# Substitutions in an antibody Fv designed against a bacterial thiamine-binding domain protein

The target was a bacterial protein containing a thiamine-binding protein domain, and the sequence used may represent only one domain of it. Its site was largely helical, combining hydrophobic patches with acidic side chains, and was bordered by loops.

Target sequence: MLVLFSTFPVDKGESLSSEVARVIQLIDDSGLNYQTTAMGTLIEGEWDQVMALVKQCHMALRQSSRRVYTRLTIDDREGAKDQLTGKVASIETRLGKGIRK

Starting Fv, heavy and light chains: VH: EVQLVESGAEVKKPGASVKVSCKASGYGGLVPRIHWVRQAPGQRLEWMGWIIILFGTTKYSQKFQDRVTITRDTSASTAYMELSSLRSEDTAIYYCARPGYHSDYVSGRLTREGFAYWGQGTLVTVSS VL: QSALTQPASVSGSPGQSITISCTGTSSDGEDYGSISWFQQHPGKAPKLMLYDDSKRPSGVSSRFSGSKSGNTASLTISGLQAEDEADYYCSSLDSGQRAVFGGGTKLTVL

Here is the predicted structure of the unmutated complex.
Amino acid sequence: MLVLFSTFPVDKGESLSSEVARVIQLIDDSGLNYQTTAMGTLIEGEWDQVMALVKQCHMALRQSSRRVYTRLTIDDREGAKDQLTGKVASIETRLGKGIRK
Amino acid sequence: EVQLVESGAEVKKPGASVKVSCKASGYGGLVPRIHWVRQAPGQRLEWMGWIIILFGTTKYSQKFQDRVTITRDTSASTAYMELSSLRSEDTAIYYCARPGYHSDYVSGRLTREGFAYWGQGTLVTVSS
Amino acid sequence: QSALTQPASVSGSPGQSITISCTGTSSDGEDYGSISWFQQHPGKAPKLMLYDDSKRPSGVSSRFSGSKSGNTASLTISGLQAEDEADYYCSSLDSGQRAVFGGGTKLTVL
């Protein structure tokens, strides 16, 4: 299952970047395949895993914010696997050297 | 702000089991991946395994896989390491540890640091 | 499974530079990945000094630097100070986040 996920607090103003970093850290800690994009984070995993991670990210922000906005787009295809551009994500996870940014 | 707090020291007899806890705090309810590392007196650090607290998924060192069980309580953000069939050579300090993260706010890139966060250590003494 | 080999001890005088080596071997020919370095004073948990071969975490003095060439990583401490006397460990994480630690190096400041 491939999911486009974004979540952010709507009452945090200038601290938004630190809250986004907390969310990405949690996604990285999950061990699920993911790739950050300009439109949010692509996450690949089984239904229960992805939904547990989404809930955890949302609830982590709700502990410090009264209002959290979350978007989730789900593409669930029978038998589909390795739908992320895994070489780019693998390079960023292992090394980070030589990758433009 | 990020803290890993372990349970207190333990004294055990050979053949018993010990269960050490590691509570993660400081992330507003984040549930991290926790590694277990031990150090016998005068010896090197030895990696024992890790758990992803959210899923309960584990990976064990080949050396310890037959005697170690790592579990968690997701609601408490706590990992547990249980070592069975204790021997005198299992006398050691048992640490929990996790990677840190560096956020480059200019590029927006998140980089995983090495083990930036360590618990205080739990001394387990195995003696007759 | 990889092994990391460090010298048992090194020594230096205040103000000197010293280098601690960490040489990796792989039983199946795999690269042993990026190297972290830890400082451990007696009775304390290890402290991360370097990661990703040469990067310093926030709050670590620029006197600590790292490099890697082939299968050998190096920790260099310049301007040696008495408080640098400690045990130093190298470590690597593989793609499955399995960790390997070196045997440790005792640094004595004379």

Every reported effect, like every structure, rests on a computational prediction rather than a measurement. Numbering is sequential along each chain. Each variant was made from, and compared with, the best design so far, called the parent.

## 1. Heavy G28H + L54H + L110M

In the starting design, heavy Gly28 grazed target Gln63, heavy Leu54 packed against target Ala52, Leu53 and Gln56, and heavy Leu110 lay on target Ile24 and Gln25. The variant was predicted to bind far worse and had no reliable pose. A polar histidine may have suited the Leu54 patch poorly, although no substitution was isolated.

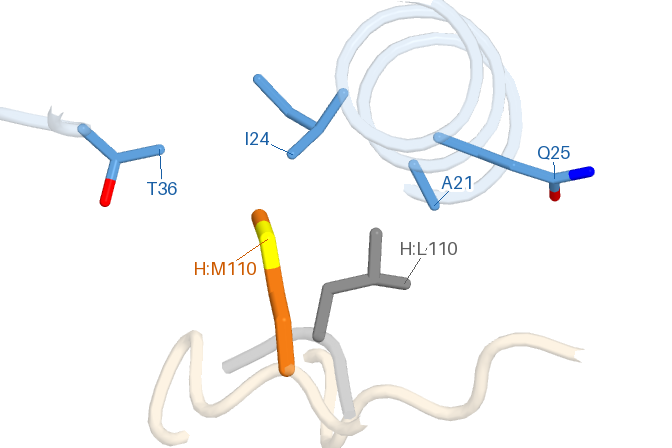
Heavy L110M overlaid on the parent's pose near target Ile24 and Gln25, with the old side chain gray, the new one orange and target residues blue. Throughout, dashed lines are the polar contacts of just the one model drawn; the text goes by what most predictions agree on, which may be fewer bonds.

## 2. Heavy Y101R

Heavy Tyr101, in CDR-H3, packed against target Gln25, Asp28 and Asp29 and hydrogen-bonded to both aspartates. With arginine, computed binding fell sharply, and the complex could not be modelled with confidence. Charge complementarity apparently could not replace the broad, rigid face of an aromatic ring.

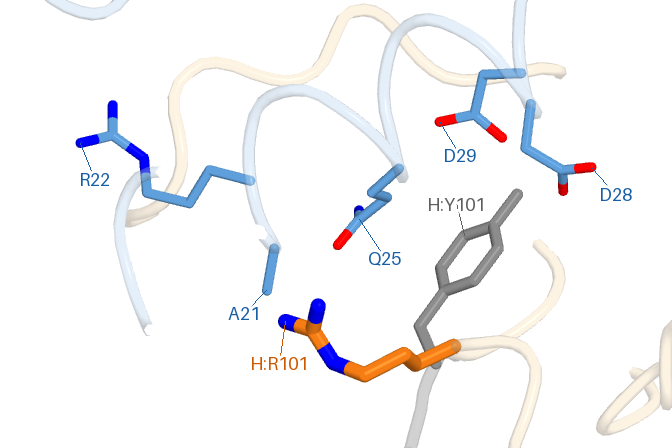
Heavy Y101R overlaid on the parent's pose near target Gln25, Asp28 and Asp29.

## 3. Heavy G29S + L30F + S103R

Heavy Gly29 and Ser103 only brushed target Gln63 and Ala21, respectively, while heavy Leu30 rested on target Leu26. The variant ranked about level with the parent, which was retained. In a shifted pose, heavy Ser29 and Phe30 kept the old contacts, and heavy Arg103 hydrogen-bonded to target Ser17 and packed against it and Ala21. The added contacts brought no net benefit.

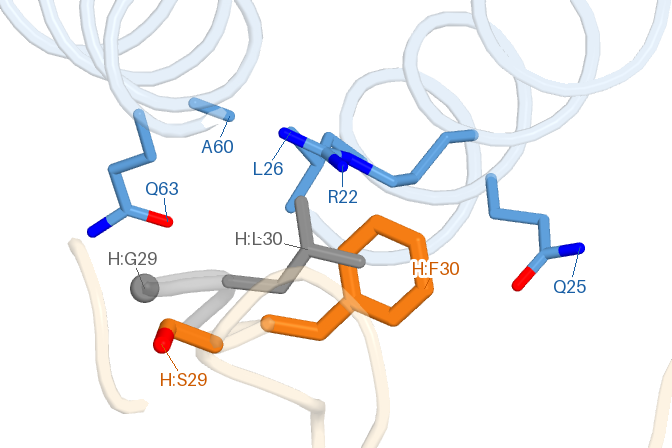
Heavy L30F and G29S beside target Leu26 and Gln63.

## 4. Heavy I52G

Heavy Ile52, in CDR-H2, leaned on target Ser30. Removing its side chain made the modelled interaction weaker and left the pose uncertain. Glycine may have loosened the loop that presented heavy Leu54 and Phe55.

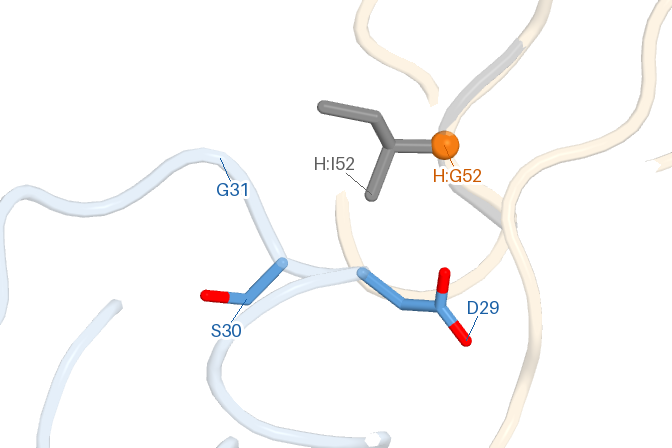
Heavy I52G overlaid on the parent's pose beside target Asp29, Ser30 and Gly31.

## 5. Heavy Y101N

Asparagine replaced heavy Tyr101, the ring lying across target Gln25, Asp28 and Asp29. This variant ranked much lower, without a dependable pose. Asparagine can donate hydrogen bonds, but probably lacked the reach and packing surface of tyrosine.

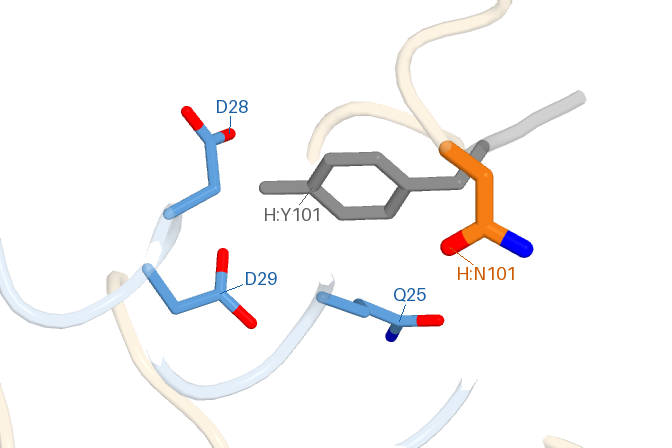
Heavy Y101N overlaid on the parent's pose near target Gln25, Asp28 and Asp29.

## 6. Heavy Y27F + L30I + L54V

Heavy Tyr27 made marginal contact with target Arg22, heavy Leu30 met target Leu26, and heavy Leu54 covered target Ala52, Leu53 and Gln56. Although chemically conservative, the combination was predicted to bind more weakly, and its placement was unresolved. Shape may have mattered as well as hydrophobicity, but the individual effects could not be separated.

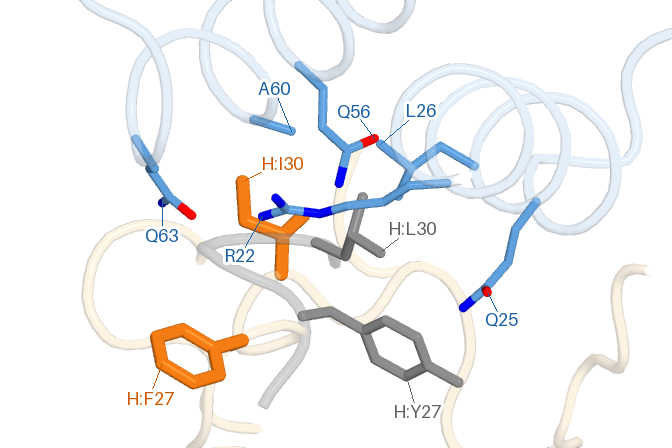
Heavy L30I and Y27F near target Arg22 and Leu26.

## 7. Heavy I53P

Heavy Ile53, in CDR-H2, had no persistent contact with the target. With proline there, the modelled interaction became stronger, and this variant became the parent. The proline made no steady contact either, but the pose shifted and the backbone of heavy Gly28 gained a hydrogen bond to target Gln63. Proline restricts backbone rotation and may have held the loop in a favorable shape.

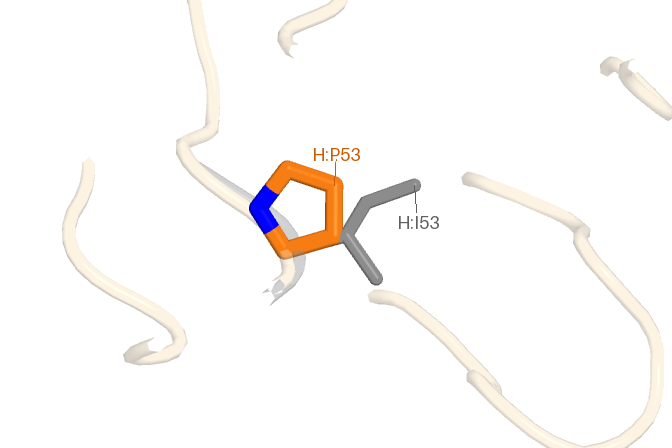
Heavy I53P, with no target residue close enough to be drawn.

## 8. Heavy R33P + L54Y + G108N

Heavy Arg33 skimmed target Asp28 through Gly31, heavy Leu54 occupied its patch around target Leu53, and heavy Gly108 had no stable partner. Computed binding dropped steeply, and no credible pose emerged. Tyrosine could have crowded the patch, or proline could have distorted CDR-H1.

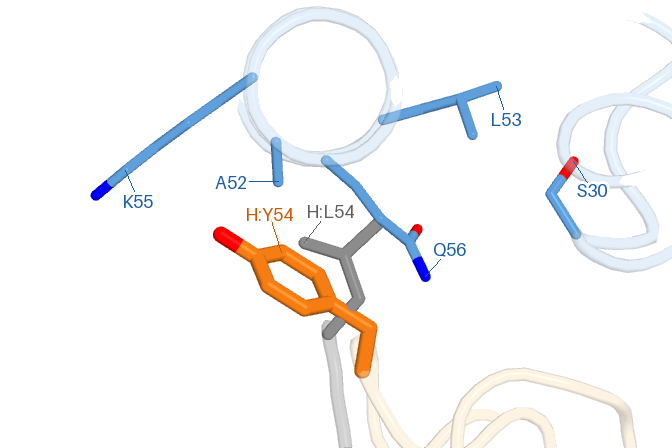
Heavy L54Y near target Ala52, Leu53 and Gln56.

## 9. Heavy G28A + G29I + R33Y

In CDR-H1, heavy Gly28 held the backbone hydrogen bond to target Gln63, heavy Gly29 lacked steady contacts, and heavy Arg33 lay loosely along target Asp28 through Gly31. The variant ranked far lower and could not be placed reliably. Reduced loop flexibility and loss of a positive charge near the aspartates were both plausible causes.

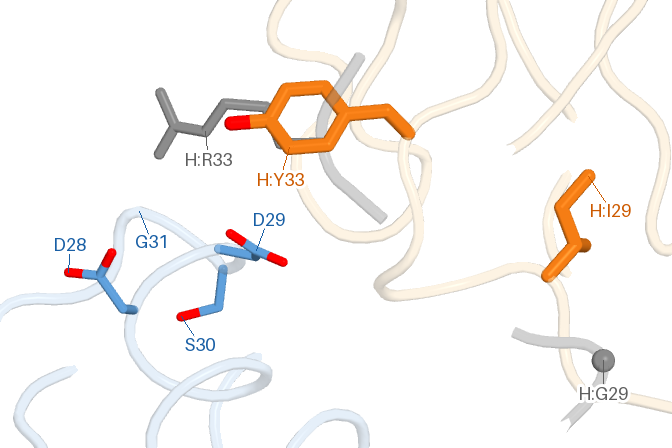
Heavy R33Y and G29I, shown with target Asp28 through Gly31.

## 10. Heavy P32A

Heavy Pro32 made only slight contact with target Asp29. Alanine left computed binding essentially unchanged, so the parent was kept. The contact stayed slight, but the pose moved and heavy Val31 settled against target Leu26 and Asp29. That gain may have been offset by losing the bond to target Gln63 and the packing of heavy Ile52 on target Ser30 and heavy Leu54 on target Leu53.

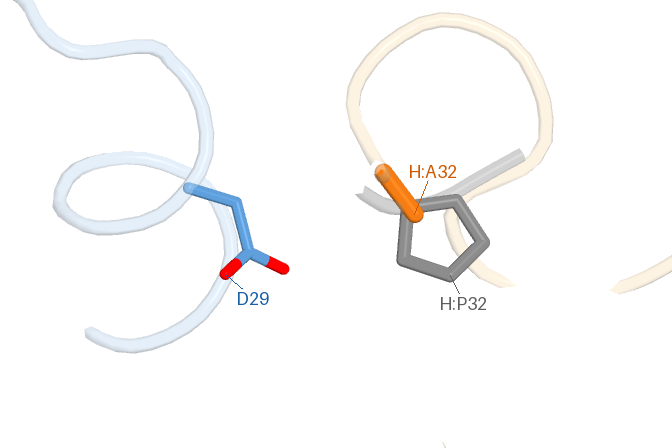
Heavy P32A beside target Asp29.

## 11. Heavy E113M

Heavy Glu113, in CDR-H3, did not consistently touch the target. The methionine variant was predicted to bind more tightly and was carried forward with I53P. The pose shifted, yet methionine also lacked steady contacts, so direct packing did not explain the gain. Removing a negative charge may have helped against an acidic surface.

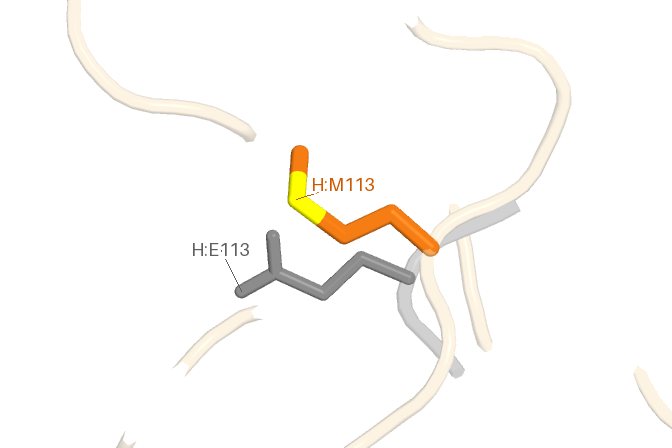
Heavy E113M, with no target residue near enough to appear.

## 12. Heavy L54R

Heavy Leu54 still packed against target Ala52, Leu53 and Gln56. Arginine made the modelled interaction much weaker, leaving no trustworthy pose. This single substitution suggested that the patch favored a compact nonpolar side chain, consistent with the earlier combinations containing histidine or tyrosine. The one containing valine hinted that leucine's reach also mattered.

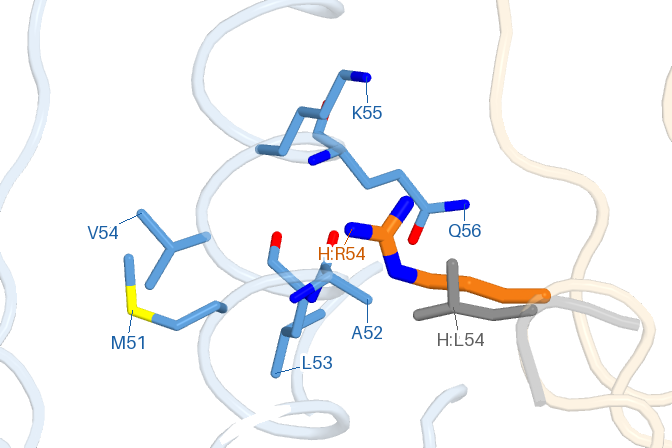
Heavy L54R overlaid on the parent's pose near target Ala52, Leu53, Lys55 and Gln56.

## 13. Heavy L30F + L110R + R112N

Heavy Leu30 touched target Leu26 and Gln56, heavy Leu110 packed against target Ile24 and Gln25, and heavy Arg112 formed a salt bridge with target Asp28. Computed binding went down. In the altered pose, heavy Phe30 lay against target Gln56, Ala60 and Gln63, while neither new CDR-H3 residue made steady contact. Heavy Tyr105 reached target Ile24, but heavy Tyr101 lost its hold on target Asp28. The CDR-H3 losses seemed the likelier cause, since L30F had been tolerated in variant 3.

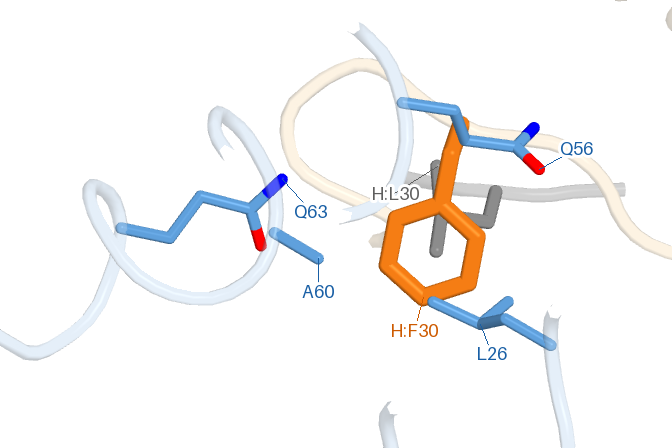
Heavy L30F near target Leu26, Gln56, Ala60 and Gln63.

## 14. Heavy G29A + P32A + F115L

Heavy Gly29 and Phe115 had no lasting target contacts, and heavy Pro32 grazed target Asp29. The variant ranked higher, and all three substitutions entered the parent. Heavy Ala32 now packed against target Asp29, while heavy Ala29 and Leu115 remained without steady partners. As the pose shifted, heavy Tyr27 packed against target Arg22 and Leu26 and hydrogen-bonded to the Arg22 backbone. The bond to target Gln63 disappeared, as did the packing of heavy Leu30 on target Leu26 and heavy Ile52 on target Ser30. A reseated CDR-H1 probably helped, but no single substitution could be credited, and P32A alone had been neutral in an earlier parent.

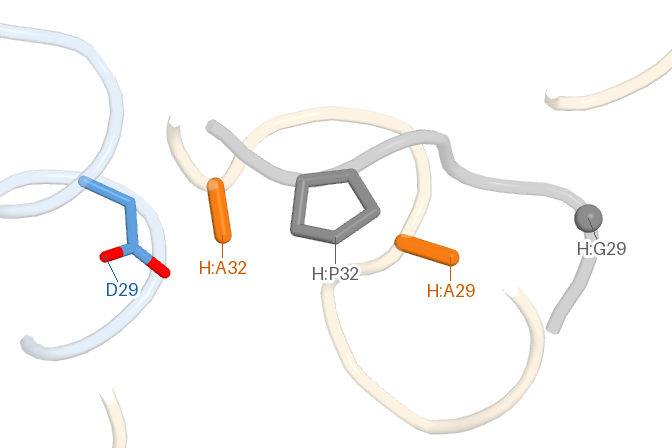
Heavy P32A and G29A with target Asp29, the previous binder overlaid on the new pose.

## 15. Heavy Y101W

Heavy Tyr101 still spanned target Gln25, Asp28 and Asp29, bonding to both aspartates. Tryptophan was predicted to bind about equally well and was not adopted. It preserved the packing and the hydrogen bond to target Asp29, though not that to Asp28. Heavy Arg33 gained a bond to the target Asp29 backbone and heavy Leu110 reached target Ala21, while heavy Ala32 lost its packing. Set beside arginine and asparagine, this result pointed to aromatic packing as the main requirement.

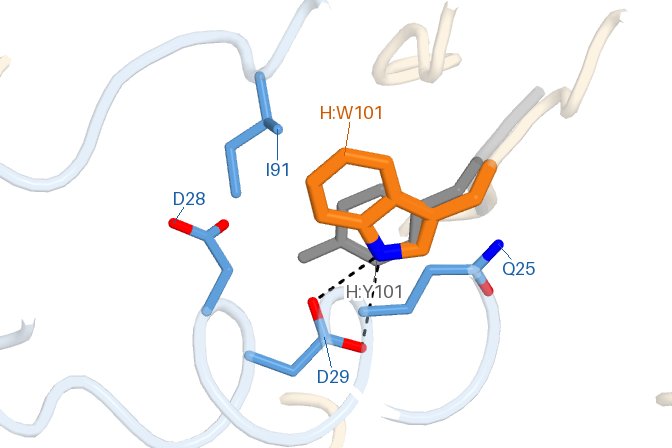
Heavy Y101W beside target Gln25, Asp28, Asp29 and Ile91.

## 16. Heavy D104Y

Heavy Asp104, in CDR-H3, had no regular partner on the target. The tyrosine variant was predicted to bind worse. Its ring packed against target Ser18, and in the shifted pose heavy Arg33 and His102 gained hydrogen bonds to target Asp29 and Gln25, respectively. However, heavy Tyr101 lost both its packing and its bond to target Asp28, and heavy Ala32 its packing on target Asp29. A peripheral contact had apparently come at the expense of central ones.

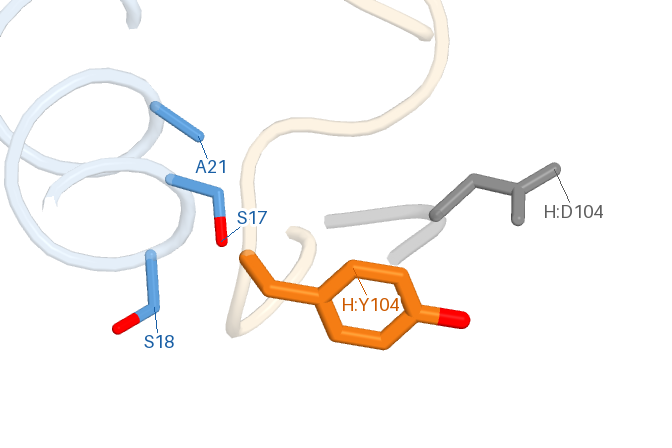
Heavy D104Y near target Ser17, Ser18 and Ala21, with the parent overlaid on the new pose.

## 17. Heavy L110R

In this parent, heavy Leu110 packed against target Ile24, Gln25 and Ile91. With arginine, the variant ranked lower. The new side chain formed a salt bridge with target Asp28 and both hydrogen-bonded to and packed against target Tyr34, while heavy Arg33 bonded to the target Asp29 backbone. The pose shifted, however, and heavy Tyr101 disengaged from target Asp28 and heavy Ala32 from target Asp29. As in variant 13, giving up leucine's hydrophobic packing probably unsettled the center of the interface.

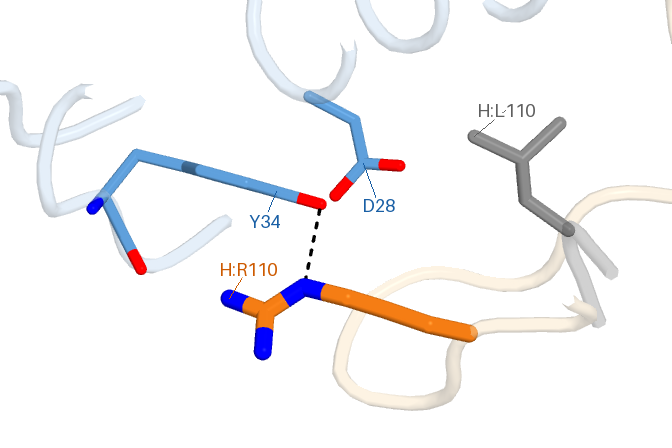
Heavy L110R near target Asp28 and Tyr34, with the parent overlaid on the new pose.

## The best design and the preferences of the site

Variant 14 was the best overall, carrying heavy G29A + P32A + I53P + E113M + F115L and an unchanged light chain. It was predicted to bind far better than the starting design, with a confidently modelled interface.

Final sequence: VH: EVQLVESGAEVKKPGASVKVSCKASGYGALVARIHWVRQAPGQRLEWMGWIIPLFGTTKYSQKFQDRVTITRDTSASTAYMELSSLRSEDTAIYYCARPGYHSDYVSGRLTRMGLAYWGQGTLVTVSS VL: QSALTQPASVSGSPGQSITISCTGTSSDGEDYGSISWFQQHPGKAPKLMLYDDSKRPSGVSSRFSGSKSGNTASLTISGLQAEDEADYYCSSLDSGQRAVFGGGTKLTVL

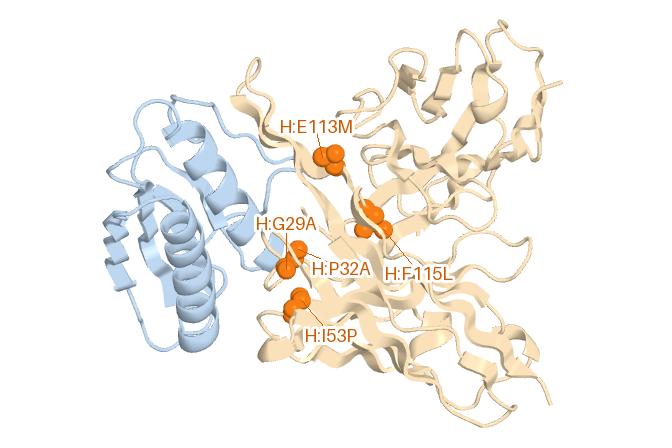
The final complex, with the target pale blue, the binder pale orange and side chains differing from the start shown as orange spheres.

The predictions favored an aromatic residue, tyrosine or tryptophan, at heavy 101 across target Gln25, Asp28 and Asp29. They favored leucine at heavy 54, against target Ala52, Leu53 and Gln56, and at heavy 110, against target Ile24, Gln25 and Ile91. Around these anchors, heavy Tyr27, Leu30, Val31 and Ala32 covered the helical face, heavy Phe55 packed against target Ser30, Leu32 and Gln49, and heavy Arg112 paired with target Asp28, although their individual importance was not established. Heavy Arg109 rested on target Glu92 but lay close to the like charge of target Arg100.

The predicted gains came from changing residues with little or no direct contact, including proline at heavy 53 and methionine at heavy 113, while leaving the anchors intact. The predictions disfavored arginine at any of the three anchors, asparagine at heavy 101, glycine at heavy 52, and new contacts that pulled the heavy 101 ring away from target Asp28.